# A minibinder for a bacterial cupin domain-containing protein

Target sequence: MSVFPDIVRRLPEAGLSIDGLTIHISHSDTHEVWFLHSEAPVDYPPHAHSAQWGIVLTGEIEITMQGKRRCFAKGDSYYLPEGVEHSVKMSAGYAEIIFVNEPDFLGRTAAASRAID

Starting binder: SEEEEEREILKKRIKDVIKLLKKLVKTLEKMIENPKDAKAIRKAVLWYIAILASMSFLRANREEMTEEQKEALEELAERAEKAREKIKELQ

None of these binders has been made or assayed; all structures and outcomes are predictions.

## Along helix 2 and onto helix 3

Problem: Binder R42, in helix 2, touches target I18 and hydrogen-bonds to the D19 backbone. Suppose R42->L is introduced. What happens to binding?

Solution: It probably weakens, so the starting design remains the incumbent, the best so far. The variant cannot be placed reliably on the target, leaving the cause unclear.

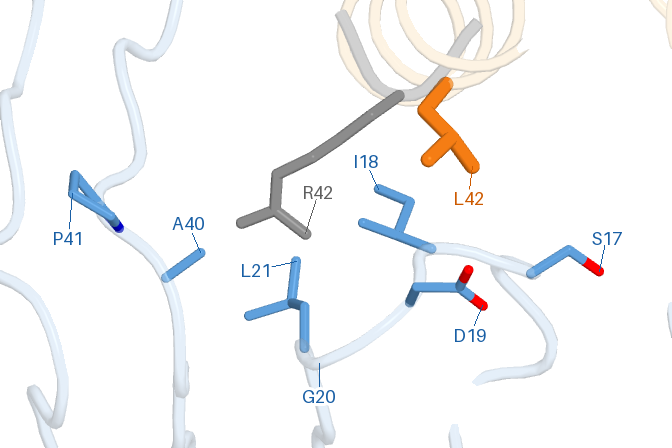
R42->L near target I18 and D19, with the old side chain gray, the new one orange and target residues blue. Dashes in these pictures mark polar contacts in a single prediction; a bond that most other predictions lack is treated as absent in the text.

Problem: Binder W47 rests on target P45, while R84, in helix 3, touches target A112, A115 and I116. Does binding go down with W47->Y/R84->A?

Solution: No, it is predicted to hold steady, and the incumbent stays. Y47 still meets target P45, and A84 grazes target I116. Binder positions 84 and 88 lose their hydrogen bonds to the target's A115 backbone, which suggests these are dispensable.

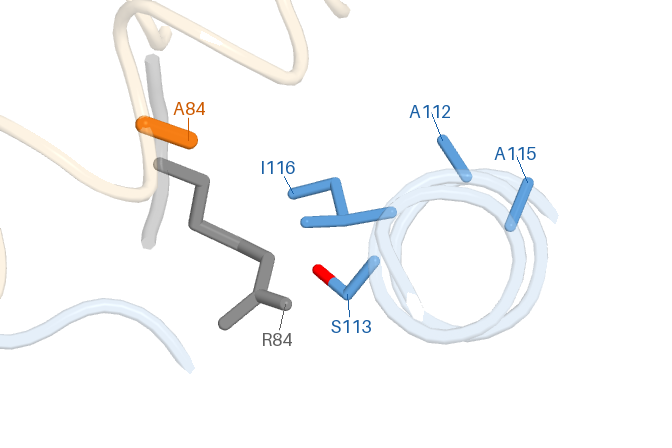
R84->A near target A112, A115 and I116.

Problem: Binder A53, in helix 2, touches target H49 and F105. Would A53->R compromise the binder's hold?

Solution: Unlikely; the predicted hold tightens greatly, making this the incumbent. Arginine keeps both contacts, reaches target W34, hydrogen-bonds to H49 and Q52, and forms a salt bridge with E102. Its long chain and charged tip apparently suit this aromatic and polar pocket, outweighing contacts lost by binder Y48, L52 and S56.

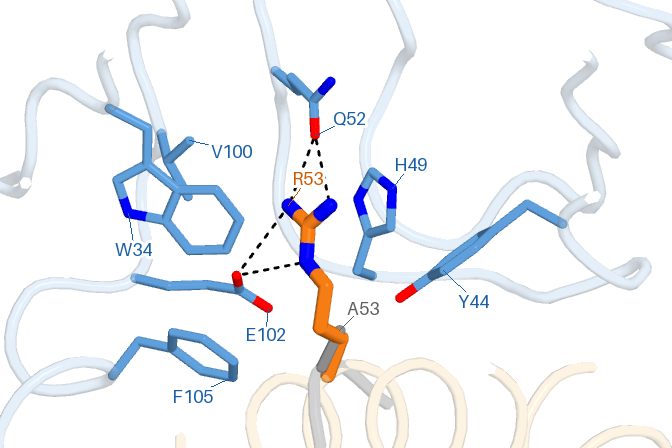
A53->R among target W34, H49, Q52, E102 and F105.

Problem: In helix 2, binder Y48 touches target L16, and F57 lies against target H49, E82 and G83. Does Y48->F/F57->Y weaken binding?

Solution: No, modelled binding looks unaffected, and neither edit is kept. F48 has no lasting contact. Y57 keeps the ring's partners, adds target S50 and hydrogen-bonds to E82, so gains and losses may cancel.

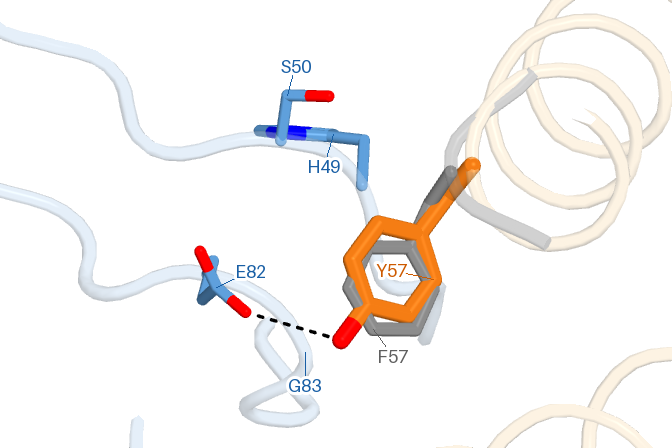
F57->Y beside target H49, S50, E82 and G83.

Problem: Binder A50, in helix 2, sits against target Y44 and H47. Could A50->G give a tighter hold?

Solution: No, a far looser hold is predicted, and the incumbent stands. Glycine only brushes target H47, and binder L24 leaves target P45. Removing the methyl group probably costs both packing and helix stability.

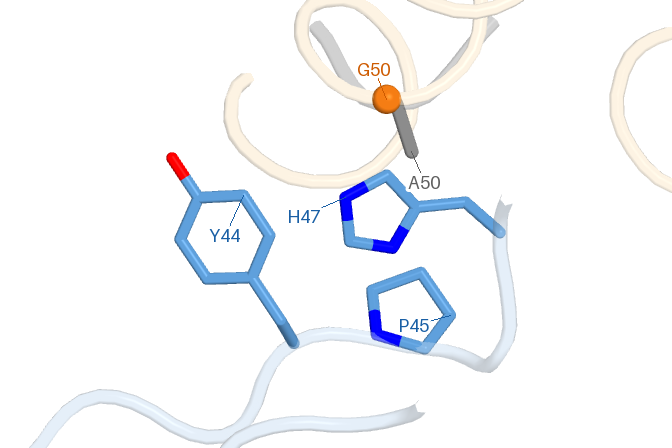
A50->G near target Y44, P45 and H47.

Problem: Binder L46, in helix 2, touches target V42 and Y44, while R53 occupies the target's W34 pocket. Suppose L46->K/R53->K is introduced. How does binding respond?

Solution: It probably weakens sharply, so both edits are dropped. K46 shifts to target I18 and the D43 backbone. K53 touches target H47 and F105 but lacks arginine's hydrogen bonds and salt bridge. Positive charge alone may be insufficient, though either edit could be responsible.

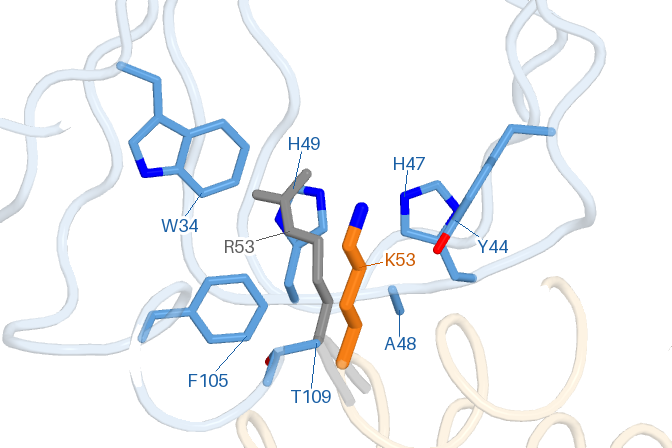
R53->K near target W34, H47, H49 and F105.

Problem: Binder R42 contacts target I18 and the D19 and P41 backbones, and L52, also in helix 2, touches target F105. Does binding go down with R42->Y/L52->F?

Solution: No, it is expected to stay level, leaving the incumbent unchanged. Y42 spreads over target I18, L21 and A40 and hydrogen-bonds to S38 and the G20 backbone, plausibly replacing arginine's bonds. F52 adds target R108.

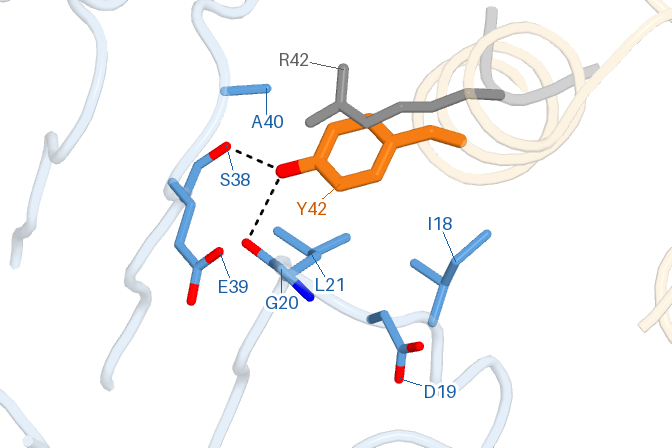
R42->Y near target I18, G20, L21 and S38.

Problem: Binder R53 bonds to target H49, Q52 and E102, whereas nearby M55 has no stable partner. Would R53->P/M55->L compromise the hold?

Solution: Yes, likely severely, and the incumbent stays. P53 touches target H49, F105 and L106 without the polar bonds, and L55 remains unengaged. Proline probably underfills the pocket and may distort the helix, although this step does not isolate it.

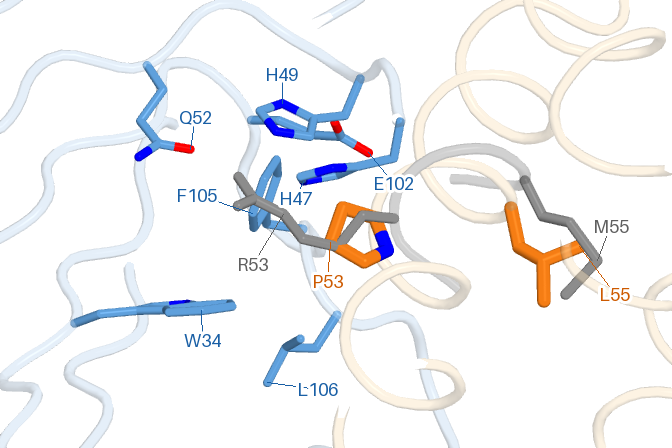
R53->P/M55->L with target H49, Q52, E102 and F105.

## The target's V42 to P45 stretch and the binder's periphery

Problem: Binder K22, in helix 1, has no regular target contact, and W47 rests on target P45. Does K22->E/W47->Y weaken binding?

Solution: No, it strengthens predicted binding, and both edits enter the incumbent. E22 stays unengaged and Y47 keeps target P45, so the contacts do not explain the gain.

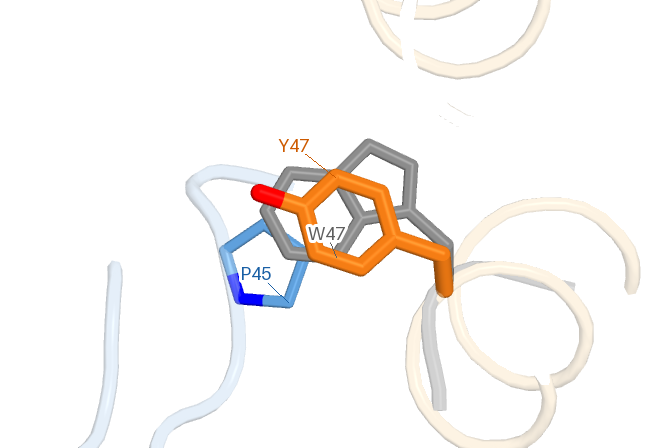
W47->Y beside target P45.

Problem: Binder I18, in helix 1, lacks a steady partner, while L46 touches target V42 and Y44. Could I18->V/L46->Q tighten the hold?

Solution: No, the computed hold stays similar, and neither edit is kept. V18 remains unengaged. Q46 loses target V42 but retains Y44, which may be enough.

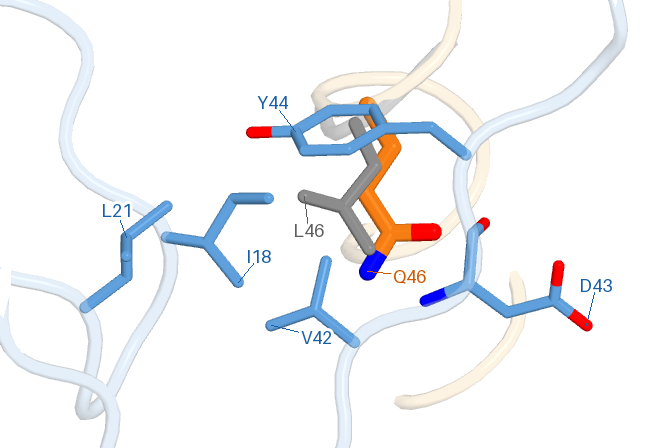
L46->Q near target V42 and Y44.

## Around target H49, E82 and F105

Problem: In helix 2, binder S56 hydrogen-bonds to target R108, and A60 makes no lasting contact. Suppose S56->N/A60->F is introduced. What happens to binding?

Solution: Probably little, so the incumbent stands. N56 trades the bond for contact with target F105, perhaps an even exchange, and F60 finds no partner.

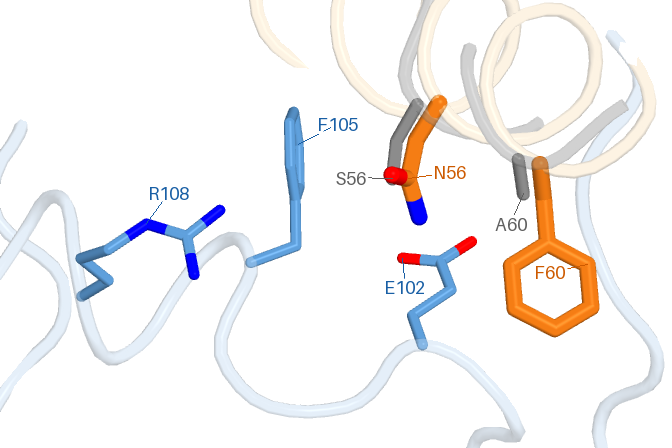
S56->N/A60->F with target E102, F105 and R108.

Problem: Binder Y47 touches target P45, and R53 bonds to target H49, Q52 and E102. Does binding go down with Y47->W/R53->I?

Solution: Yes, predicted binding drops steeply, and both edits are discarded. The binder shifts, with W47 on target P45 and P46, and I53 on target Y44, H47, H49 and F105. Isoleucine's side chain cannot hydrogen-bond, a likely cost, though restoring W47 may contribute.

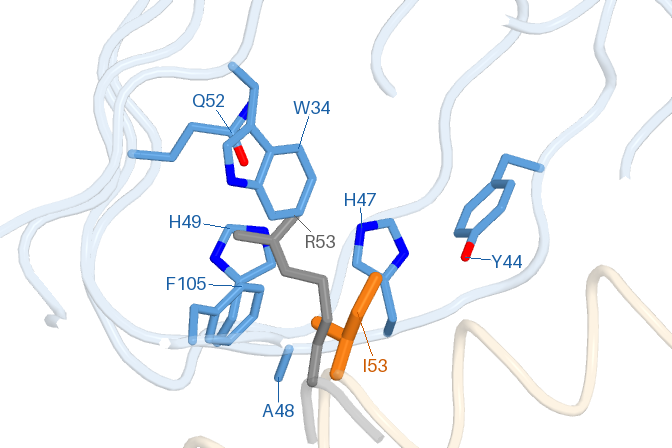
R53->I among target Y44, H47, H49 and F105.

Problem: Binder A50 touches target H47, and F57 covers target H49, E82 and G83. Would A50->T/F57->P compromise the hold?

Solution: Yes, probably by a wide margin, so the incumbent remains. T50 keeps target H47, but P57 loses target G83, and binder R53 loses its hydrogen bond to target H49. Replacing an aromatic ring with helix-straining proline is a plausible cause, though threonine may share the blame.

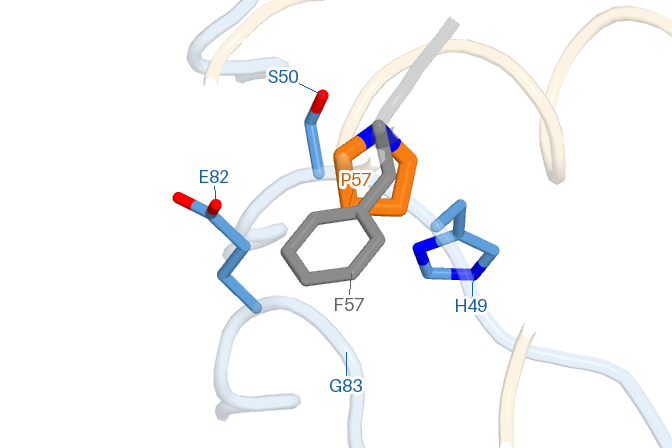
F57->P beside target H49, E82 and G83.

Problem: Binder F57 meets target H49, E82 and G83, while R84 now only grazes target A112 and S113. Does F57->I/R84->E weaken binding?

Solution: Yes, greatly in the prediction, and neither edit is kept. I57 touches target A48 and H49 but leaves E82 and G83, while E84 brushes target L16. Branched isoleucine may fit worse than a flat ring, and the charge reversal could also matter.

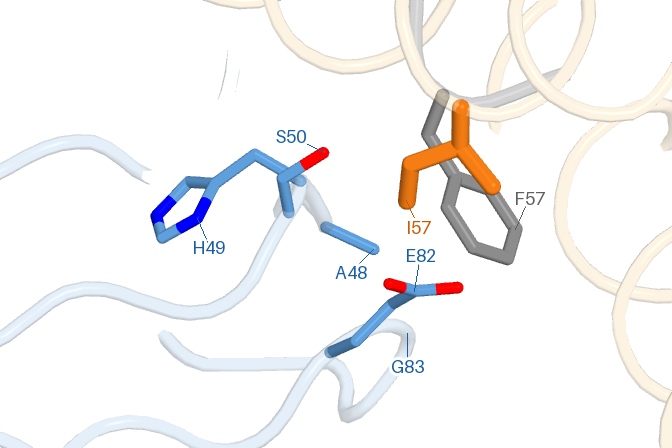
F57->I near target A48, H49, E82 and G83.

Problem: Binder S56 hydrogen-bonds to target R108. Could S56->N alone give a tighter hold?

Solution: No, the modelled hold is similar, and serine stays. Asparagine only skims target E102 and F105, suggesting that the R108 bond contributes little.

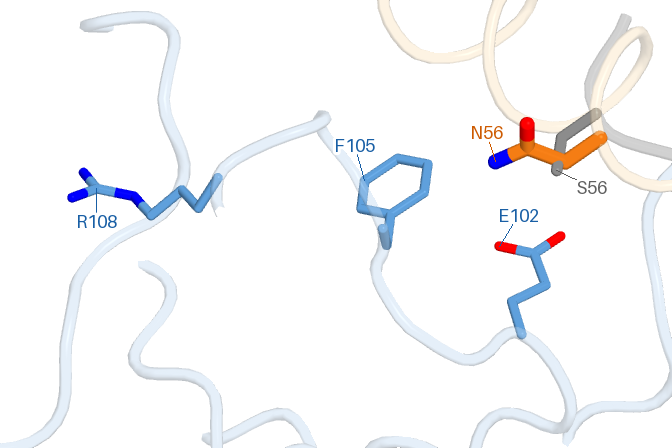
S56->N near target E102, F105 and R108.

Problem: Binder V17, in helix 1, rests on target G83, and R84 grazes target A112 and S113. Suppose V17->I/R84->M is introduced. How does binding change?

Solution: It probably weakens greatly, and the incumbent stands. I17 meets target A48 instead, M84 has no stable contact, and binder R53 loses its salt bridge to target E102. Since an earlier step tolerates losing R84, extra bulk at 17 is the likelier, but unproven, cause.

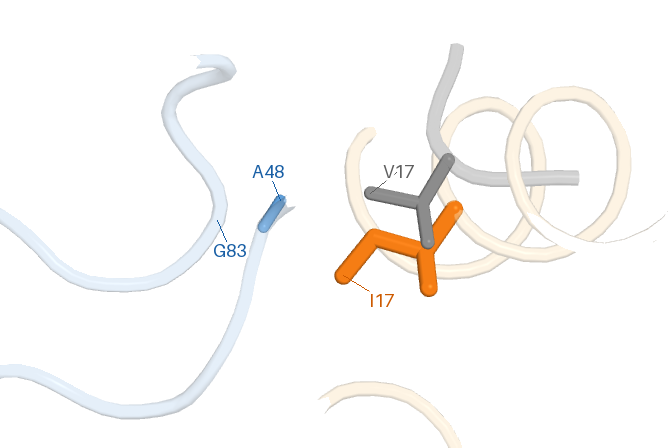
V17->I near target A48 and G83.

Problem: Binder F57 lies across target H49, E82 and G83. Does binding go down with F57->K?

Solution: Yes, a large drop is predicted, so phenylalanine stays. Lysine gains a salt bridge with target E82 but loses G83. Binder V17 and L24 also lose contacts, and R53 its salt bridge. The ring may help seat both helices in a way that a charge pair cannot.

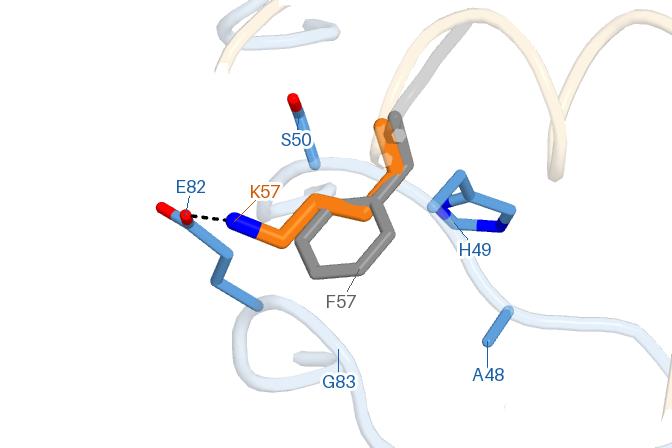
F57->K beside target H49, E82 and G83.

## The target loops bearing I18 and H47

Problem: In helix 2, binder V45 touches target I18, and A50 touches target H47. Would V45->K/A50->I compromise the hold?

Solution: Unlikely; the hold probably tightens, and both edits are kept. K45 hydrogen-bonds to the target's S17 backbone and touches I18 and I116, while I50 spans target Y44, P45 and H47. Longer reach, fuller packing or both may explain the gain.

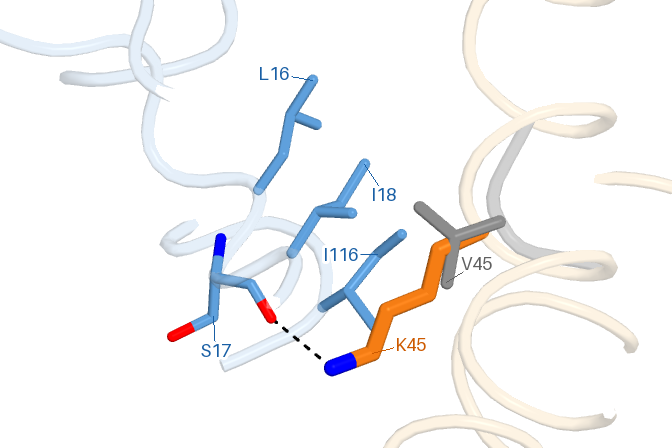
V45->K near target S17, I18 and I116.

## The whole interface

The best design carries K22->E/V45->K/W47->Y/A50->I/A53->R and is predicted to bind far better than the start.

Final binder: SEEEEEREILKKRIKDVIKLLEKLVKTLEKMIENPKDAKAIRKAKLYYIIILRSMSFLRANREEMTEEQKEALEELAERAEKAREKIKELQ

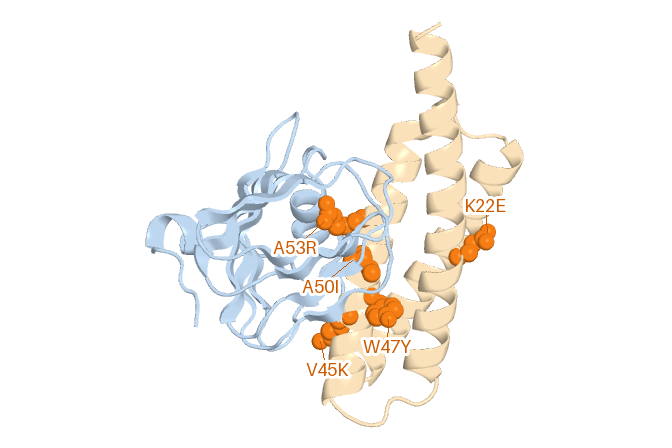
The final complex, with the target pale blue, the binder pale orange and side chains that differ from the start as orange spheres.

The predictions favor an interface carried by binder helix 2, above all by arginine at 53, which reaches target W34 and F105 and hydrogen-bonds to H49 and Q52. Its salt bridge to target E102 is absent from the final model and may be optional.

They also favor an aromatic ring at binder position 57 and a nonpolar side chain at 50, with I50 helping alongside K45. E22 and Y47 are likewise supported only as a pair. Binder R13, V17, L20 and L24 add contacts from helix 1, while positions 42, 46 and 56 accept some substitutions.

The predictions argue against glycine at 50, lysine at 57 and leucine at 42. On the weaker evidence of paired edits, they also disfavor lysine, proline or isoleucine at 53, proline or isoleucine at 57, and isoleucine at 17.